# Side-chain replacements in an antibody Fv against Ramlibacter phosphoglycerate mutase

Target sequence: MTRLLLLRHAAHDLAGRALAGRLPGLGLNALGRQQAQALVEPLLRQSVQVVCASPQQRARETALPLANRLGVEVAVAPEFDEIDFGEWTGQEFGQVRDRHPGLWDGWVHRRSQATPPGGEPFARVAERVQAGVQRLAREHPDEVVLVASHADVIKATLATHLGLSLDRLEGFEIACGSLSVLEVGAQGSQVKLVNGVYF

Starting Fv: VH: EVQLQQSGPVLVKPGASVKISCKASGYTLKYSYSHWVRQSNGKSLEWIGRIEIFSGITSYKHNFKDKASLTVDKSSSTAYMELHSLTSEDSAVYYCARLTLKYWGQGTTLTVSS VL: QAVVTQESALTTSPGETVTLTCRSSTGAAINNPLANWVQEKPDHLFTGLIAGISDRFPGVPARFSGSLIGDKAALTITGAQTEDEAIYFCALDSLIDVVFGGGTKLTVL

Backbone model:
């Protein structure tokens, strides 16, 4: 059994306000750096052995304090990268909704068929995160693996293993600094925690 | 305790190649990078590149892509840097470093003399 | 092509607080690359102090702290000691490249 700890990166200045996407140079804000430090002791109690993160700076920053405490380095897991939002990158939620209400409605309610203009189809995100889960399970049998990632990427990961439609992701929240837990083995998987704050 | 032991000083003529080793002890981490850095005669440190010990995947600073070749023997946790087509400008002290630059080797002095 | 700028030299006294700074020419020190701090003592003795702007490595004395001051990464030594006389480098790690500053020689008199 591989135990995957899916951690949403800590706070940054666009969280809850805009589609940060793959905007370059977006790191944690002061609150987020405090959150990343505060996560170390709870994560140590989870017996983490391997530390991975999305390529995005905010995810790597979130994972780094634990990695330093464990004496390991943060490995990059590209399968868990943030969504490429294309033309929506950096725009506020309200601006996208007001300017493209039909496309935004599809993004909220029919995510499985949605693609941000010039961006990544959400079905592709779901495909790559499942490939990442299988790769990490193969490489880390019987280990506890932390993966610092992003809200909708974590939701895509969990939805597949819960049998939840990708069109139902509005049904739950993944907060900054929250932990979700997925156990994966040869005979199946089990979601053990969703959106745990301070677990 | 982590220790990084580098191979000894090298004196060579221009045009030669040399291979510098860096062996880690007290360090058994599965995902680990060996960074390579040089310091020329009181100048700043220059990052040359890195290699992941487990996979052998490399990244090089652009100006070192044709100068350096990084390899690893993962069974002994030993990283290697081969430097090619040496000139007097390559005379420096060369370091390996691990764990986000926490641990450094003792350095290997390379002298390229005509 | 980023250039990383540090003070060339600073002088302090035992017990005083001193702050070293590190700035990228692109202005991205706090919003892109992670800033690391490395100490060089005599005879080429290099040791990492701080990773990821403010994360002190285990075993590093608590008088060393990292922070952000505006667009600069900062290393603060609170209550400097004579053994802190060294050269201090910052390194900006953007994942695909690492750029070192010129180093700050700290003298403790």

The site on this phosphoglycerate mutase included a loop running from Gly71 to Val76, helical residues such as Gln57, Pro65 and Asn68, and a patch around Val50, His140 and Glu143. At the start, the heavy chain met the loop and the patch, while the light chain lay mainly against the helices.

Binder residues carry H: (heavy) or L: (light) and are numbered sequentially along each chain; target residues have no prefix. All structures and binding outcomes were computed, with no experimental confirmation. Each candidate was built on the baseline, the best design up to that point, and compared with it.

## H:Leu99→Thr

On this prediction, H:Leu99→Thr would weaken binding. The leucine, in CDR-H3, had packed against Gly71 and Val72 while its backbone hydrogen-bonded to Glu73. The candidate could not be placed reliably, perhaps because the shorter, more polar threonine covered that surface poorly.

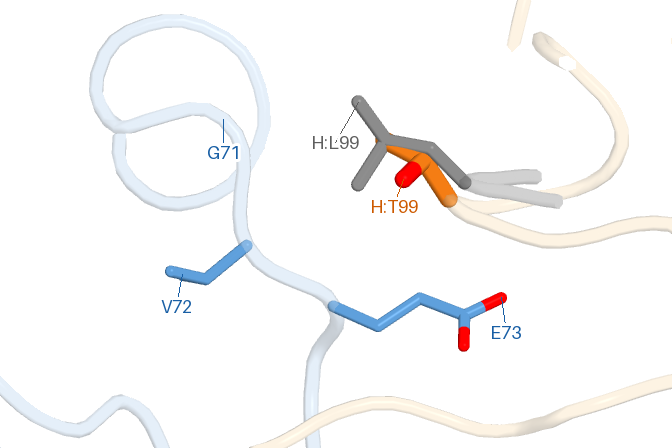
H:Leu99→Thr beside Gly71, Val72 and Glu73, with the old side chain gray, the new one orange and target residues blue. In every panel, a dashed line is a polar contact in that particular model; the text follows the consensus of the predictions, so the two can differ.

## H:Tyr33→Glu, H:Leu99→Asn and L:Phe57→Leu

For predicted binding, these replacements were highly detrimental, and no dependable pose emerged. H:Tyr33 had packed on Glu73 and bonded to it through the backbone, while L:Phe57 had rested on Asn68. A glutamate near Glu73 could have been repelled, but its effect was inseparable from the other changes.

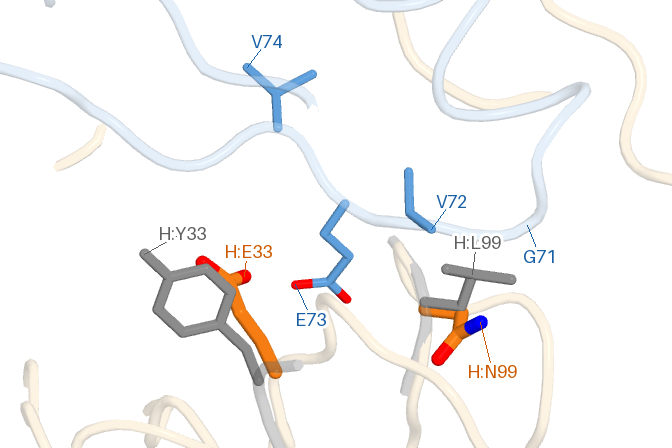
H:Tyr33→Glu and H:Leu99→Asn near Gly71 to Val74, with the variant laid onto the earlier pose.

## H:Leu29→Pro, H:Tyr33→Leu and L:Gly52→Gln

This combination was very harmful to modelled binding and left the pose uncertain. H:Leu29 had only grazed Gly71, as L:Gly52 had Leu64. Proline may have strained CDR-H1, glutamine may have lacked room, or the aromatic ring on Glu73 may have been missed.

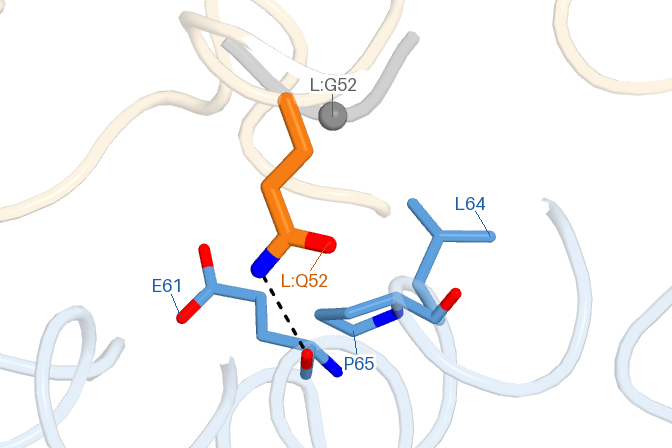
L:Gly52→Gln near Glu61, Leu64 and Pro65.

## H:Leu99→Ile and H:Thr100→Ala

This candidate was dropped, as it was predicted to bind far worse. Both original residues had hydrogen-bonded to Glu73 through their backbones, and the new pair gave no reliable pose. Although such bonds need no particular side chain, altered branching and size may have shifted the loop presenting them.

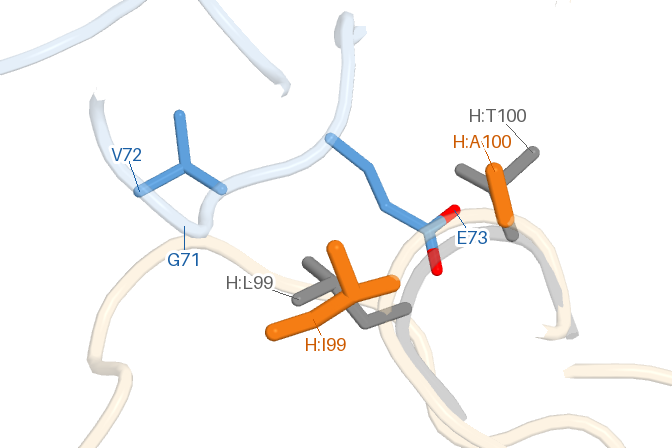
H:Leu99→Ile and H:Thr100→Ala beside Gly71, Val72 and Glu73.

## H:Leu99→Asn and L:Asp55→Leu

Computed binding worsened sharply with this pair, and the model could not settle on a complex. L:Asp55, in CDR-L2, had hydrogen-bonded to Gln37 and Asn68 and packed on Pro65. A leucine side chain could make neither bond, while asparagine put a polar group where H:Leu99 had packed, so either change might have mattered.

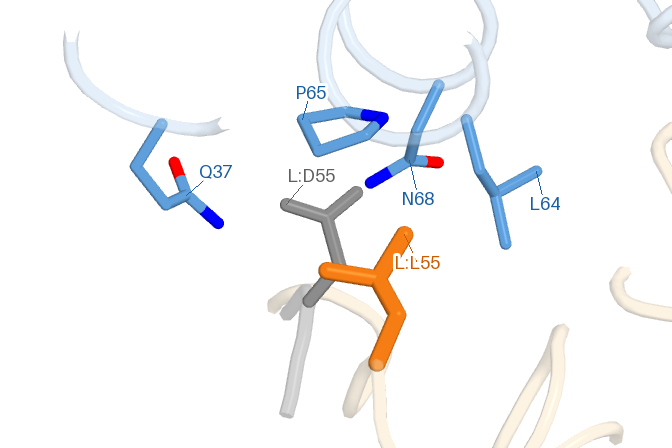
L:Asp55→Leu among Gln37, Leu64, Pro65 and Asn68.

## H:Leu99→Tyr

The modelled interface with H:Leu99→Tyr was likely far poorer than the baseline's. No trustworthy pose remained, possibly because the ring was too bulky beside Gly71 and Val72. With threonine also disfavored, the position appeared to need leucine's size and shape.

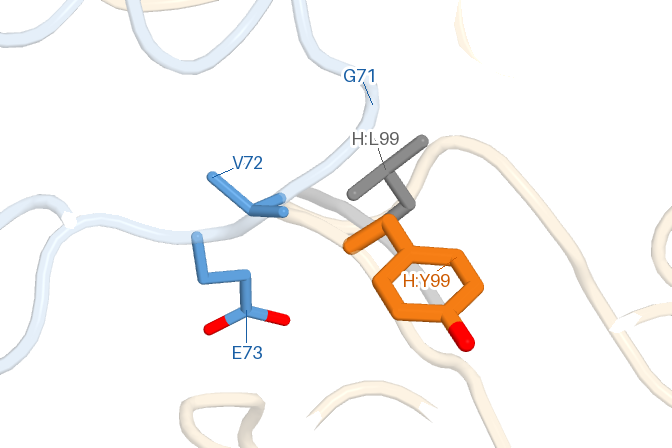
H:Leu99→Tyr beside Gly71, Val72 and Glu73.

## L:Leu95→Ser

On this prediction, L:Leu95→Ser would make binding much stronger. The CDR-L3 leucine had packed on Val76, whereas serine lay against Arg60. Elsewhere, H:Tyr33 gained a hydrogen bond to the Val76 backbone and H:His35 gained one to Glu73. Removing bulk plausibly let the heavy chain seat better on the target loop. This candidate became the baseline.

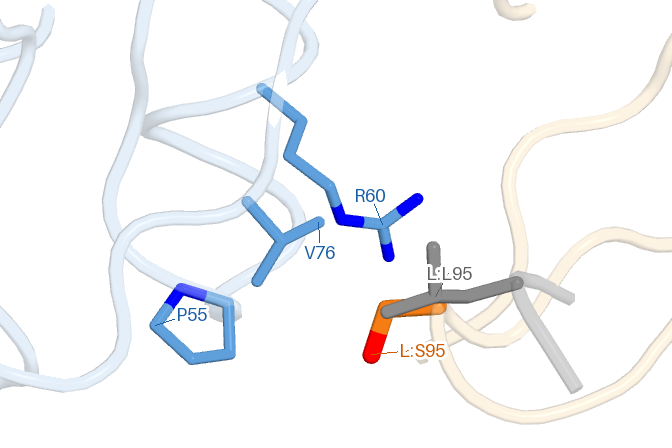
L:Leu95→Ser with Pro55, Arg60 and Val76.

## H:Leu99→Lys and L:Ser94→Gln

For expected binding, this pair was severely detrimental and yielded no credible pose. L:Ser94 had only brushed Arg60. Lysine might seem suited to nearby Glu73, but it replaced the leucine covering Gly71 and Val72 with a charge that may have been costly to bury. Its share of the loss was not isolated.

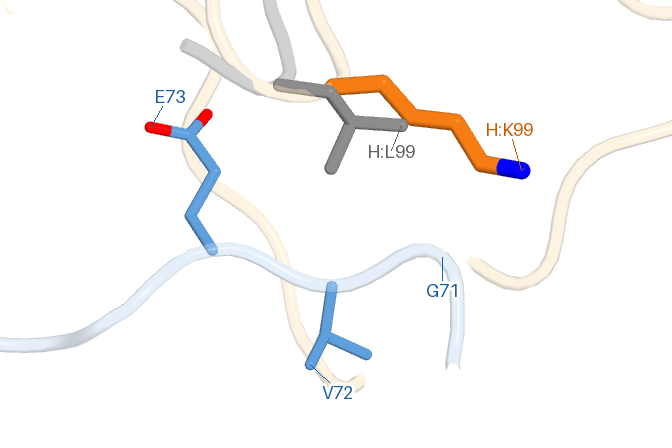
H:Leu99→Lys beside Gly71, Val72 and Glu73.

## H:Tyr31→Arg

H:Tyr31→Arg was harmful to predicted binding. In the baseline, this CDR-H1 tyrosine packed on Val50, Val72 and His140 and hydrogen-bonded to Glu143. Arginine kept the Val50 and His140 packing and a backbone-to-backbone bond with Glu73, and added a bond to His140. However, it lost Val72 and Glu143, and L:Asn32 lost a bond to the Gly25 backbone. A ring with a polar tip apparently suited this partly hydrophobic patch better.

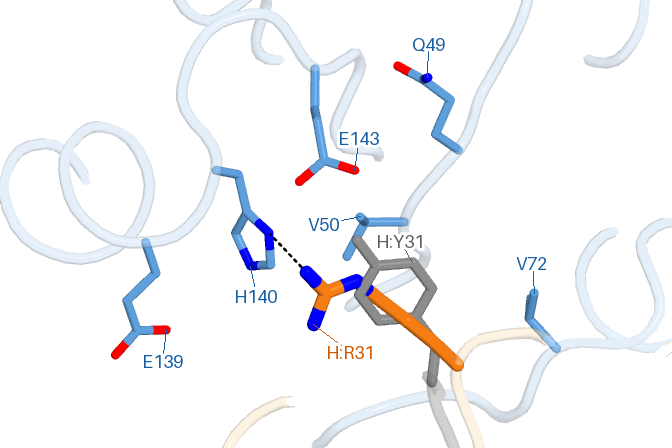
H:Tyr31→Arg among Val50, Val72, His140 and Glu143.

## L:Ile53→Leu and L:Phe57→Tyr

This candidate was set aside for weaker predicted binding. Position 53 of the light chain traded a faint contact with Glu61 for one with Arg33, and the tyrosine packed on Asn68, which phenylalanine had by then only skimmed. Meanwhile, H:Tyr31 lost its Val72 packing and H:His35 its Glu73 bond, losses that may have outweighed the local gain.

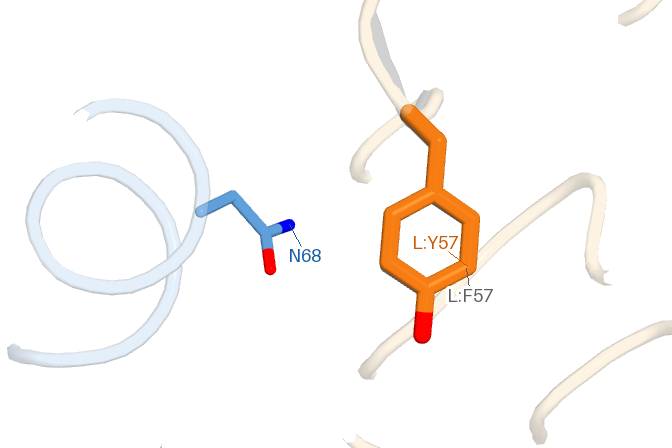
L:Phe57→Tyr beside Asn68.

## L:Asp55→His and L:Ser95→His

Modelled binding deteriorated greatly with these two histidines, and the Fv adopted a different pose. L:Asp55 had bonded to Gln37 and packed on Pro65, but its replacement hardly reached Leu70. L:His95 left Arg60 to pack against Gln37 and hydrogen-bond to it. The larger rings may not have fitted the earlier arrangement.

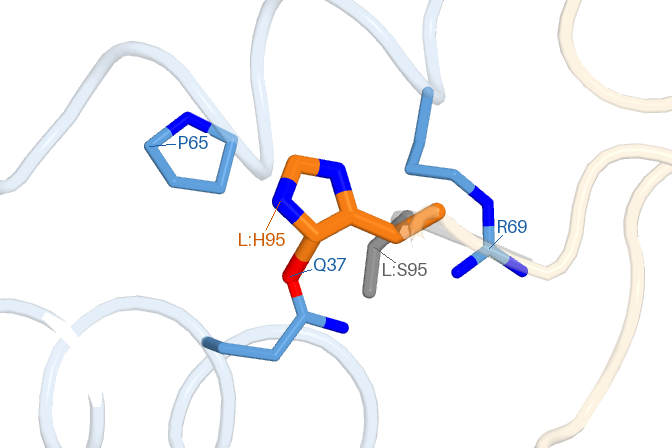
L:Ser95→His near Gln37, Pro65 and Arg69, with the old binder laid onto the new pose.

## H:Tyr33→His and L:Val98→Ile

The computed interface with this pair was likely better than the baseline's. Histidine kept the backbone bond and packing at Glu73 but gave up tyrosine's contacts with Ala75 and Val76. Neither valine nor isoleucine made steady target contact. L:Asp55 gained packing on Asn68, while L:Asn32 lost its Gly25 bond. These contacts did not readily explain the gain. Both replacements entered the baseline.

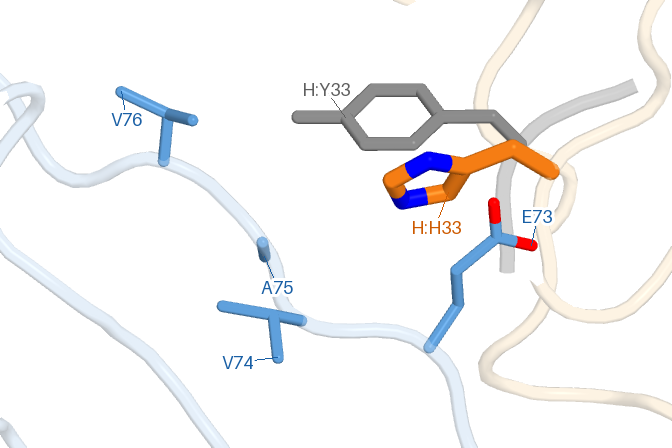
H:Tyr33→His along Glu73 to Val76.

## H:Arg98→Lys, L:Ala51→Asn and L:Asp55→Ser

On this prediction, these replacements would make binding weaker. Lysine, like arginine, scarcely touched Glu73, and the framework asparagine gained a hydrogen bond to Asn68. Serine, however, gave up aspartate's bonds to Gln37 and Asn68 and its packing on Pro65 and Asn68. That loss may have outweighed new heavy-chain bonds to Glu73 and a salt bridge between H:Lys30 and Glu143.

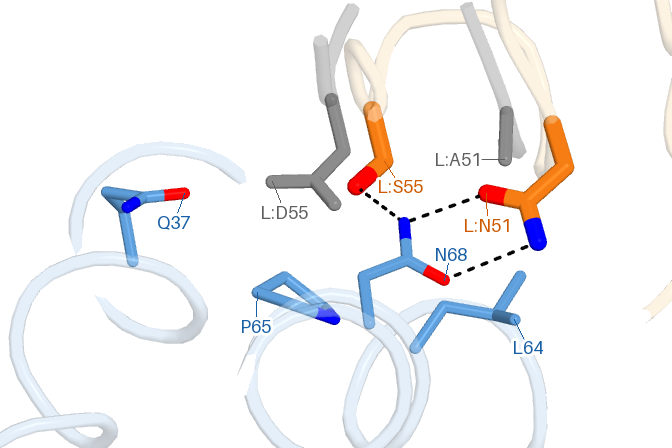
L:Asp55→Ser and L:Ala51→Asn near Gln37, Leu64, Pro65 and Asn68.

## H:Ser32→Asn, H:Phe54→Glu and L:Phe57→Ser

For predicted binding, this set was strongly detrimental. Asparagine stayed as marginal to Glu73 as serine had been. H:Phe54 had packed on Glu139 and His140, and L:Phe57 on Asn68, but neither successor held a steady contact. L:Asp55 also lost its packing, although H:Lys30 gained the Glu143 salt bridge. Removing two rings and placing an acid near Glu139 were plausible causes.

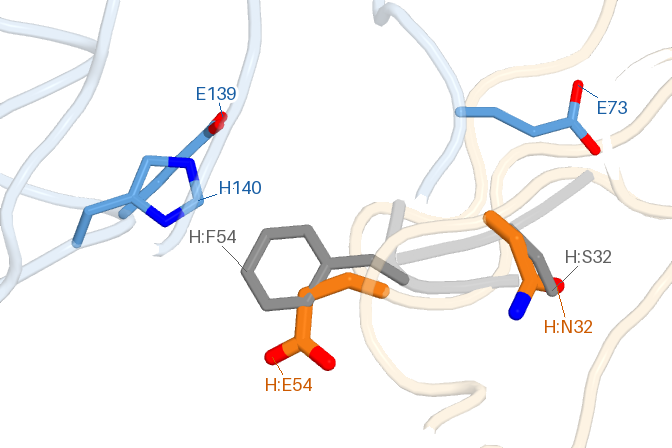
H:Phe54→Glu and H:Ser32→Asn with Glu73, Glu139 and His140.

## H:His33→Tyr, H:Glu52→Tyr and H:Phe54→His

Together, these replacements were beneficial to modelled binding. Restored H:Tyr33 kept its hold on Glu73 and regained Ala75 and the Val76 backbone. In CDR-H2, H:Tyr52 packed on Ala75, which glutamate had only grazed, and H:His54 retained the His140 packing while hydrogen-bonding to the Glu139 backbone. Glu73 also gained a bond from H:Ser32 and packing from H:Leu99 and H:Thr100. Fuller coverage of the loop probably helped, though no single replacement could be credited. All three joined the baseline.

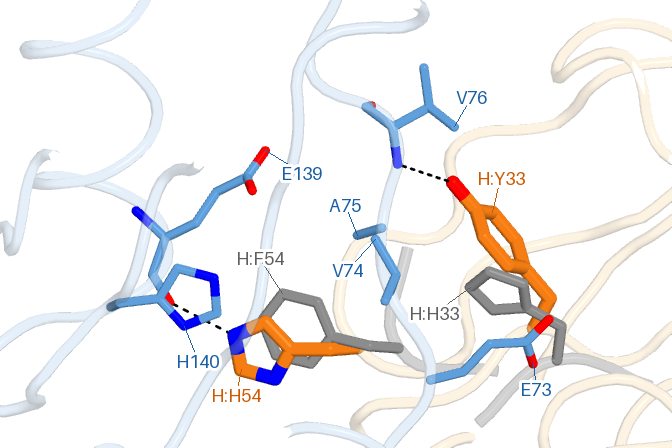
H:His33→Tyr and H:Phe54→His with Glu73 to Val76, Glu139 and His140.

## H:Ser32→Thr and L:Pro58→Gly

This candidate brought no appreciable gain or loss in predicted binding, so the baseline stood. Threonine, which also carries a hydroxyl, preserved serine's hydrogen bond to Glu73. Glycine gave up only proline's slight contact with Asn68.

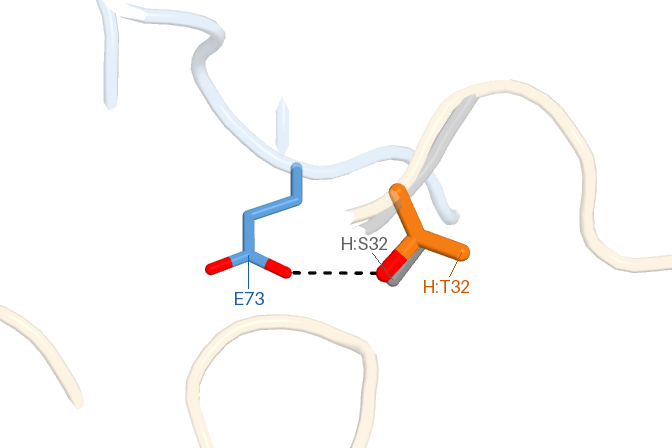
H:Ser32→Thr beside Glu73.

## The final design and what the target favors

Best design overall: VH: EVQLQQSGPVLVKPGASVKISCKASGYTLKYSYSHWVRQSNGKSLEWIGRIYIHSGITSYKHNFKDKASLTVDKSSSTAYMELHSLTSEDSAVYYCARLTLKYWGQGTTLTVSS VL: QAVVTQESALTTSPGETVTLTCRSSTGAAINNPLANWVQEKPDHLFTGLIAGISDRFPGVPARFSGSLIGDKAALTITGAQTEDEAIYFCALDSSIDIVFGGGTKLTVL

It carried H:Glu52→Tyr, H:Phe54→His, L:Leu95→Ser and L:Val98→Ile. Its modelled interface was confident, and it was predicted to bind far better than the starting Fv.

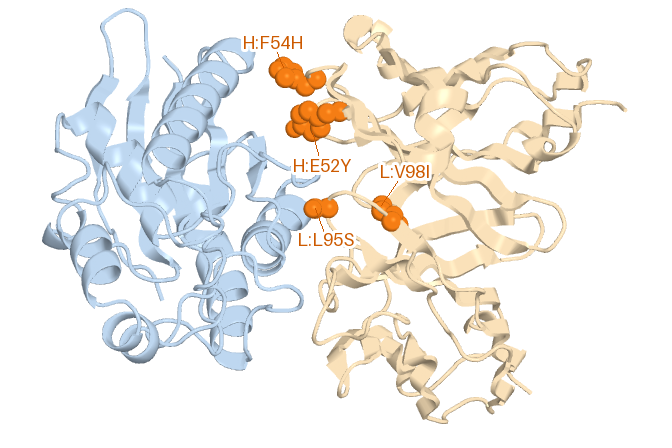
The final complex, with the target pale blue, the binder pale orange and side chains that differ from the start as orange spheres.

The predictions favored an interface centered on Glu73, hydrogen-bonded by the side chains of H:Ser32 and H:His35 and the backbones of H:Tyr31, H:Tyr33, H:Leu99 and H:Thr100. Around it, they favored leucine at H:99 against Gly71 and Val72, and tyrosine at H:31 against Val50, His140 and Glu143. Rings at H:33, H:52 and H:54 covered Ala75 and His140, although their separate contributions remained unresolved.

On the light chain, the models preferred a small serine at L:95 beside Arg60, which also formed a salt bridge with L:Asp93 in the final design. Aspartate at L:55 suited Asn68, though it was only ever replaced alongside other residues. The predictions argued against replacing H:Leu99, putting arginine at H:31 or adding bulk at L:95, and more tentatively against placing acids near Glu73 or Glu139.